Researcher: What surface of the target does this binder cover?

Modeller: The target is the UPF0102 protein IMCC1989_627 from Gammaproteobacteria. The 63-residue minibinder lies across a helix bearing arginines and histidines, a neighbouring strand and the loops around them. Every structure and binding outcome here comes from computation, not experiment.

Researcher: The target sequence is: MKTKAIGTIAEEAAKDYLCKNQLNFIEKNYHCRQGEIDLIMKEGKLLVFIEVRYRKSKRYGTGIDSITKEKQRRIISAARHYLHKHKLTEAVSCRFDIIGVEPAQKKHKDDSTNKSFYFHWLKHAFY

The starting binder is: MTEEELKERALRIFARFLRRNGLARRLSEVDILAVNHLRDDLGDAVVIYYRVRPGDIPPPVII

Co-folded model of the target and the binder:
């Protein structure tokens, strides 16, 4: 079995967490020339484009580093490519979220089968 | 077409979106928080951030 990178494990954990919180999975790792989207999901009929941030450092407060305007633009452009590919037209309501994934501390280090994360879900992250 | 002309057209489309979705009858009933233009290989797009009432932030609309 190939060892998965921590970013892939964090992304899968984020997907599972969001599904438990009533989002429905559509696609992951959507790539186009203009940018990438980590997760595409739905909340009801609303498309939700999600940036997954894996955090090794223990930052507190909002819990999320700001995303540069350039990265926001690339995410929006990738979303437009997704919408165009699926022939959505004229006016589309969608949401851009950020989910932070932080490794959880364990009481006992010998629990080799458990991976746990803390999640910080920022809905409507671009205003 | 100028950026201002694109934004004006996008606001007319947005007004139709509001009516079709039962969010407002007129554009004057919503608070426009931002109207952002971007350009990429698909052409121009306008992203509209708005609020219908205080404390409720609907998803933005891409046009």

Round one is D41T+V61K. The binder's loop residue Asp41 touches target Gln34 and hydrogen-bonds to His81, while its third-strand Val61 rests on target Ala91 and Ser93. Which way does affinity shift?

Modeller: Downward; predicted affinity drops, and the starting design remains the running best. No reliable bound arrangement emerges. Lysine may suit that small patch poorly, but either replacement could be responsible.

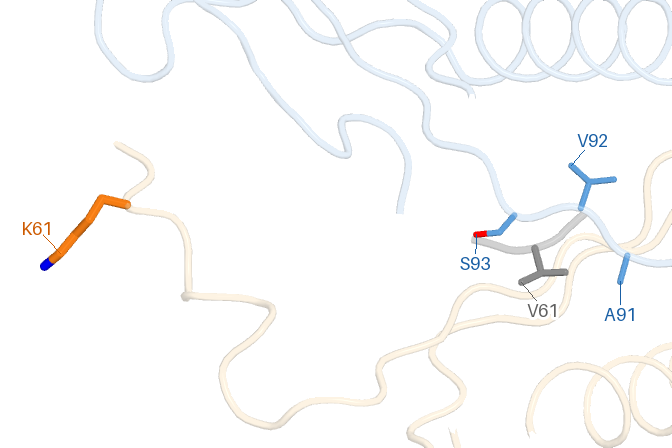
V61K is overlaid on the earlier pose near target Ala91, Val92 and Ser93, with the old side chain gray, the new one orange and target residues blue. These views use one predicted model apiece and draw its polar contacts as dashes; some don't hold up in repeat predictions, and the text doesn't count them.

Researcher: Leu38, in the binder's first strand, touches target Ile76. Does L38F improve binding?

Modeller: No, it's predicted to be roughly neutral, so leucine stays. Phenylalanine reaches target Arg80 as well as Ile76, and binder Tyr49 gains a hydrogen bond to the backbone of target Tyr127. The added contacts bring no clear benefit.

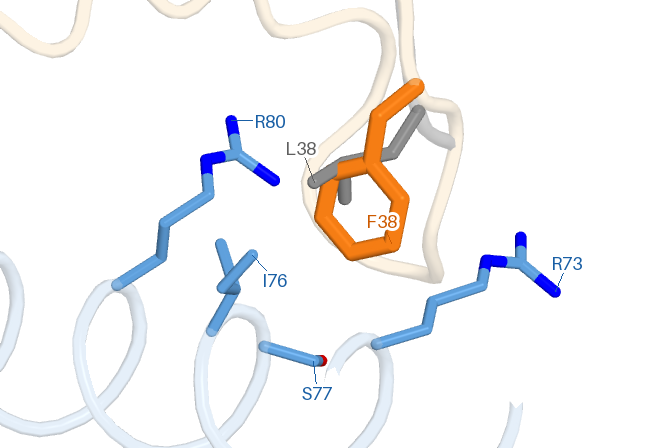
L38F is shown with target Arg73, Ile76, Ser77 and Arg80.

Researcher: The binder's loop residue Asp40 hydrogen-bonds to target Ser77 and forms a salt bridge with Arg80. Its third-strand Ile62 lies against target Arg80, Cys94 and Phe96 and pairs backbones with Val92. Does D40E+I62K weaken the interaction?

Modeller: Yes, the predicted interaction is far weaker, and neither replacement is kept. The binder has no dependable placement. Lysine probably brings charge into a largely nonpolar site, though the longer glutamate could also upset the salt bridge.

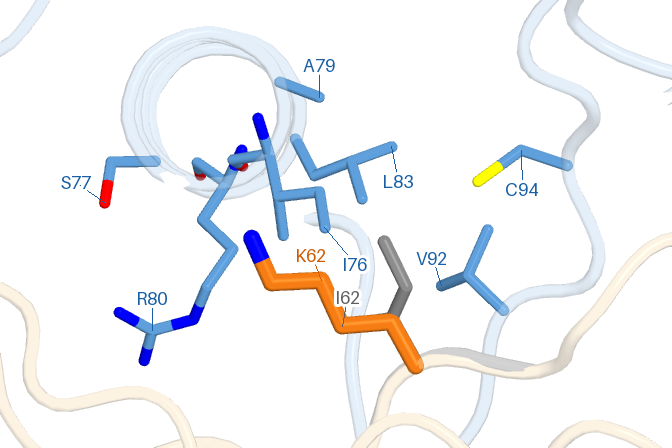
I62K is overlaid on the earlier pose among target Ile76, Arg80, Leu83, Val92 and Cys94.

Researcher: I62W replaces that same isoleucine beside target Arg80, Cys94 and Phe96. Predict the direction of affinity.

Modeller: Upward; affinity is expected to rise, and this becomes the running best. Tryptophan keeps the old contacts and adds target Ile76, so it plausibly fills more of the space between helix and strand. Binder Asp40 now leans on target Arg80 but loses its hydrogen bond to Ser77. Binder Leu38 and Val61 lose touch with target Ile76 and Ser93, respectively.

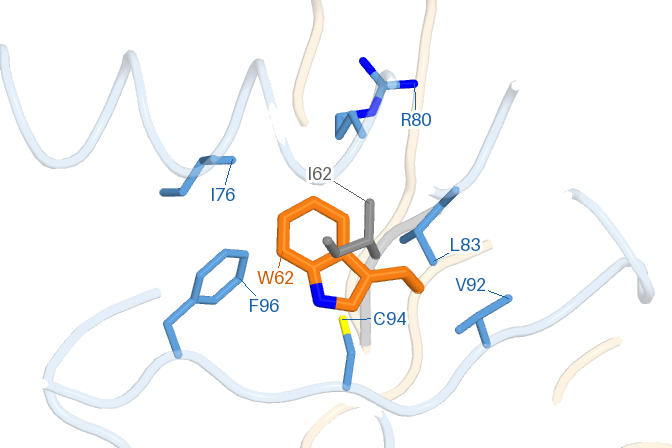
I62W is shown among target Ile76, Arg80, Cys94 and Phe96.

Researcher: Pro59, in the binder's third strand, touches target Leu46 and His124 and makes a backbone hydrogen bond to Ser93. Does P59Y improve binding?

Modeller: No, modelled binding gets worse, so proline stays. Tyrosine keeps both packing partners, and binder Ile57 picks up target His124, but the hydrogen bond disappears. The bulky ring may push the strand out of position.

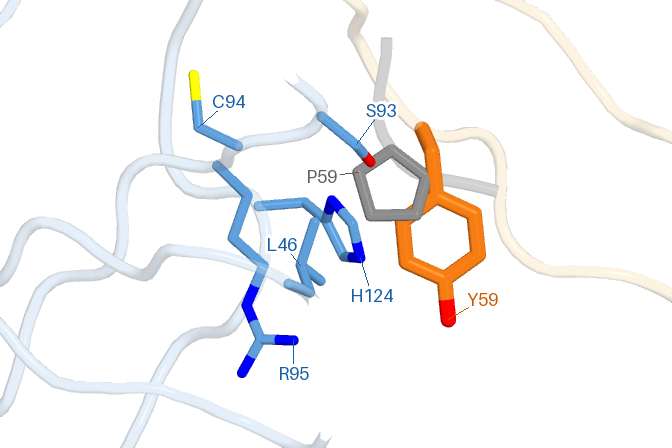
P59Y is shown with target Leu46, Ser93 and His124.

Researcher: Ile13, in the binder's first helix, rests against target Glu90. Does I13M weaken the interaction?

Modeller: Yes, it weakens the predicted interaction and is dropped. The new contacts are uncertain. Isoleucine's particular shape may seat this helix better than flexible methionine does.

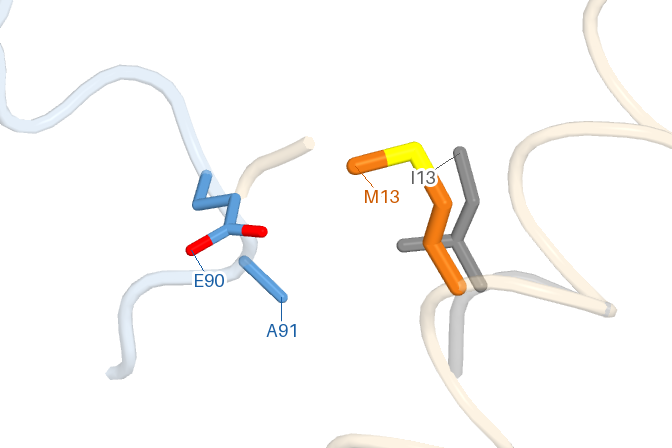
I13M is shown beside target Glu90 and Ala91.

Researcher: The binder's third-strand Val61 and Ile63 both touch target Ala91. Which way does V61H+I63M move affinity?

Modeller: Sharply downward in the prediction, so both are discarded. No trustworthy complex emerges. Losing two beta-branched residues, which favor strand geometry, may loosen this segment, but their effects cannot be separated.

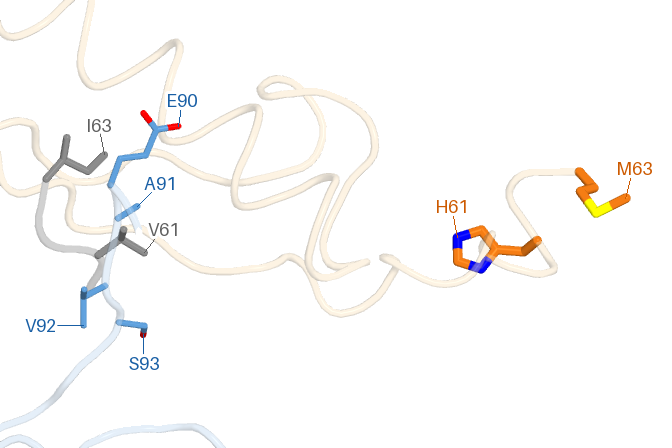
V61H+I63M is overlaid on the earlier pose near target Glu90, Ala91, Val92 and Ser93.

Researcher: Binder Ile13 touches target Glu90, and binder Trp62 contacts target Ile76, Arg80, Cys94 and Phe96. Does I13V+W62F improve binding?

Modeller: No, computed binding is worse, and the running best stands. Valine only grazes target Glu90 and Ala91. Phenylalanine keeps target Cys94, Phe96 and the backbone bond to Val92, but loses Ile76 and Arg80. Target His124 now meets binder Ile57 instead of Pro59. Both side chains shrink, so looser packing at either could explain the loss.

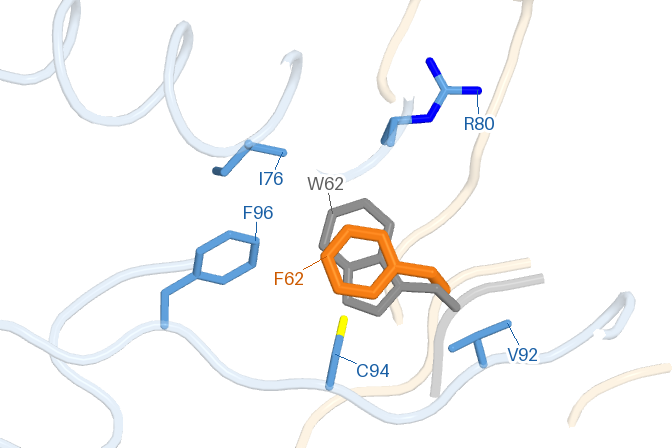
W62F is shown among target Ile76, Arg80, Cys94 and Phe96.

Researcher: Binder Val61 sits against target Ala91. Does V61L weaken the interaction?

Modeller: Yes, it is predicted to, and valine stays. The placement is too uncertain to read contacts from. Leucine is also hydrophobic, which suggests that size or branching matters here.

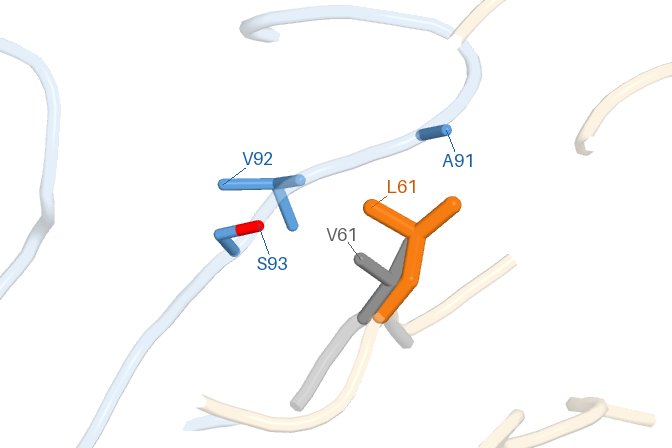
V61L is shown with target Ala91, Val92 and Ser93.

Researcher: In the running best, third-strand Pro60 touches target Tyr127 and makes a backbone hydrogen bond to Ser93. Where does P60N send affinity?

Modeller: Downward; predicted affinity falls steeply, and proline is retained. The model finds no convincing bound arrangement. A polar amide may be hard to accommodate beside the target's strand and aromatic ring.

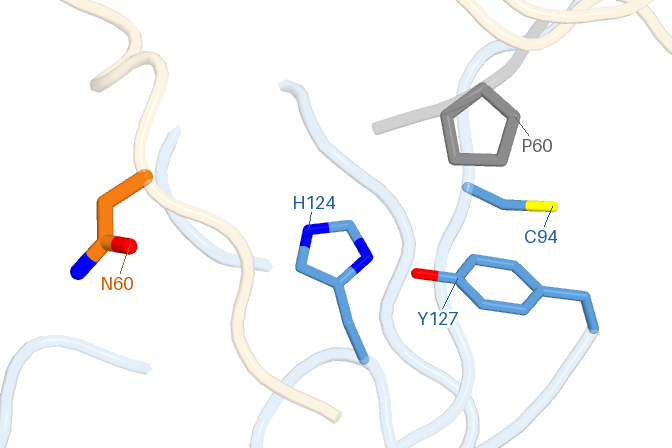
P60N is overlaid on the earlier pose near target Cys94, His124 and Tyr127.

Researcher: Binder Asp40 leans on target Arg80 and forms a salt bridge with it. Does D40T improve binding?

Modeller: No, it makes predicted binding worse, so aspartate stays. The new contacts are unclear, but neutral threonine cannot form that salt bridge, which is the likely cost.

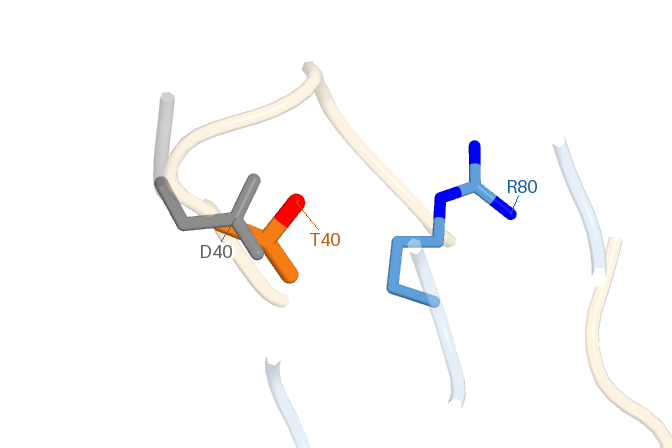
D40T is shown beside target Arg80.

Researcher: Binder Ile13 touches target Glu90, while the binder's loop residue Leu42 lies across target Arg80, His81 and His84. Does I13L+L42P weaken the interaction?

Modeller: Yes, the modelled interaction weakens greatly, and neither is carried forward. There is no reliable pose. Proline shortens the side chain and constrains the backbone, possibly pulling the loop off the target helix, though I13L may contribute.

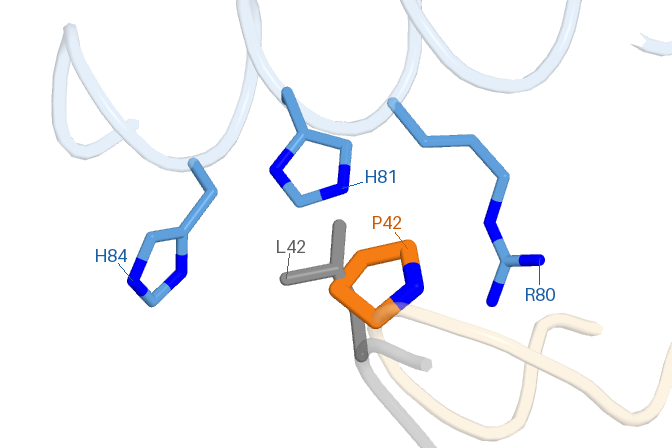
L42P is shown with target Arg80, His81 and His84.

Researcher: Binder Pro59 touches target Leu46 and His124, binder Pro60 touches target Tyr127, and both make backbone hydrogen bonds to target Ser93. Predict how P59V+P60A shifts affinity.

Modeller: Upward; predicted affinity rises greatly, and both join I62W in the running best. Valine rests on target Leu46 and Ser93, while alanine pairs backbones with target Cys94. Unlike proline, both have a backbone NH and fit a regular strand, which may improve pairing, though neither can be credited alone.

Elsewhere, binder Tyr50 gains a hydrogen bond to target Ser93, and binder Phe17 and Ile57 reach target Glu90 and Lys123, respectively. The binder gives up its Arg16 salt bridge to target Glu90, its Val61 contact with target Ala91 and its Trp62 backbone bond to target Val92.

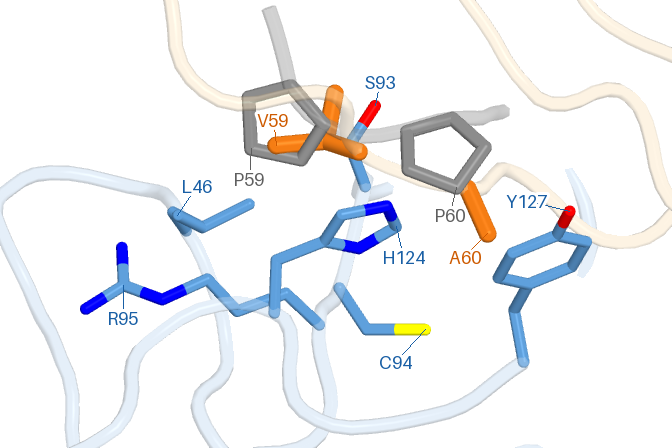
P59V+P60A is shown with target Leu46, Ser93, Cys94, His124 and Tyr127.

Researcher: In the binder's loops, Asp41 now hydrogen-bonds to target Gln34 and His81, and binder Pro58 touches target His124. Does D41S+P58M improve binding?

Modeller: No, predicted binding is much worse, and both are dropped. Serine holds only target Gln34, and methionine just brushes target Ser93, Cys94 and His124. Binder Asp56 and Ile57 gain target His124, and binder Val59 pairs backbones with target Cys94, but packing contacts with target Arg80, Lys123 and Leu46 are lost. Removing the acid near target His81 or freeing the proline loop could each be costly.

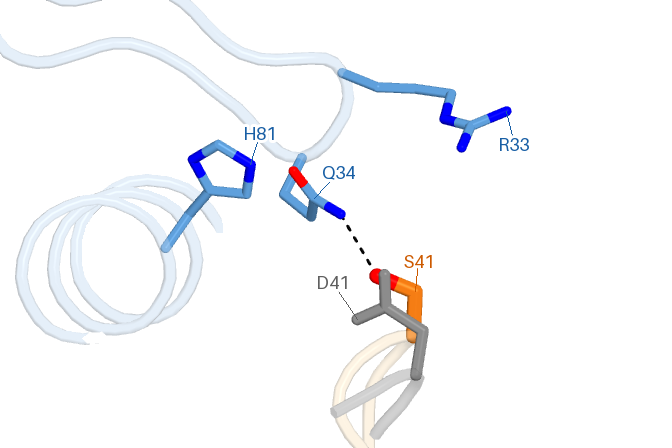
D41S is shown with target Arg33, Gln34 and His81.

Researcher: Binder Ile13 contacts target Glu90, and binder Val59 contacts target Leu46 and Ser93. Does I13Q+V59I weaken the interaction?

Modeller: Yes, the computed interaction weakens, so the running best is unchanged. Isoleucine keeps valine's partners, but glutamine makes no lasting target contact. Binder Ala60 and Trp62 gain packing against target Cys94, while binder Phe17 and Trp62 lose links to target Glu90, and binder Tyr50 loses its bond to target Ser93. Lost nonpolar packing at binder position 13 is a plausible cause, though not an isolated one.

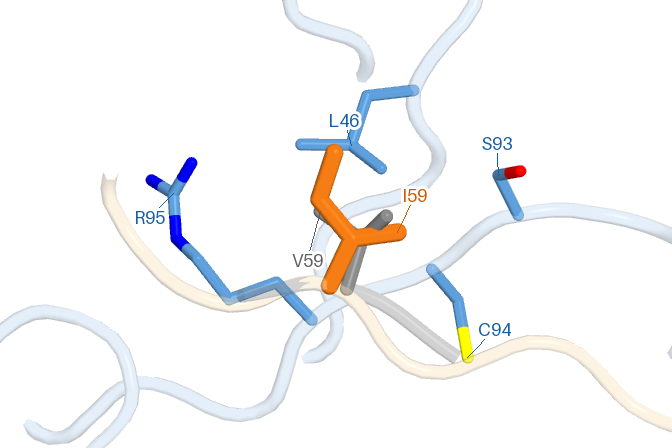
V59I is shown with target Leu46, Ser93, Cys94 and Arg95.

Researcher: The binder's second-strand Tyr49 touches target Tyr127. Its Trp62 now lies against target Ile76, Arg80 and Leu83 and pairs backbones with Glu90. Which way does Y49F+W62I shift affinity?

Modeller: Strongly upward in the prediction, making this the running best. Phenylalanine touches both target Phe96 and Tyr127, while isoleucine keeps only target Arg80. Binder Leu38 reaches target Ser77, and binder Asp40 regains its hydrogen bond there and touches target Gln34. Binder Phe17 and Ile63 lose target Glu90, and binder Val59 loses target Ser93.

Removing the hydroxyl may suit the aromatic patch, and the smaller isoleucine may let the binder settle against the helix. This round cannot separate the two.

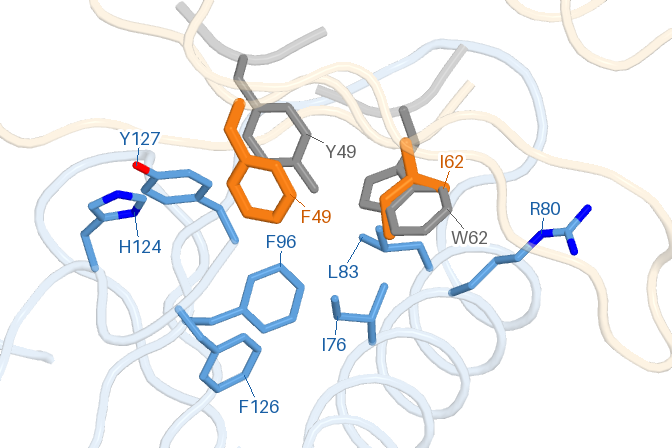
Y49F+W62I is shown with target Ile76, Arg80, Leu83, Phe96 and Tyr127.

Researcher: Which design is best overall?

Modeller: The one carrying Y49F+P59V+P60A, with position 62 back to isoleucine. It is predicted to bind far better than the start, and its interface is modelled with confidence. Its sequence is: MTEEELKERALRIFARFLRRNGLARRLSEVDILAVNHLRDDLGDAVVIFYRVRPGDIPVAVII

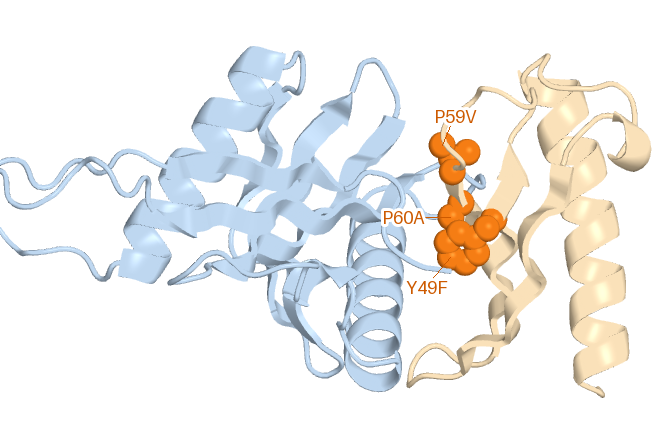
The whole final complex shows the target in pale blue, the binder in pale orange and the side chains that differ from the start as orange spheres.

Researcher: What does this target want from a binder?

Modeller: Along the target helix, the predictions favor a binder loop with two aspartates and a leucine: Asp40 for target Ser77 and Arg80, Asp41 for target His81 and nearby Gln34, and Leu42 across target Arg80, His81 and His84. Along the target strand, they favor compact nonpolar residues at binder positions 59 to 61, with Ala60 pairing backbones with target Cys94.

They also favor keeping binder Ile13 and, in the best combination, placing Phe49 against target Phe96 and Tyr127. Binder position 62 appears to need a hydrophobic side chain whose best size may depend on its neighbours.

The predictions argue against neutral threonine at binder position 40, a bulky ring at 59, asparagine at 60 and larger residues at 61. Proline at 42, lysine at 62 and loss of the acid at 41 also look unfavorable, though that evidence comes only from paired replacements.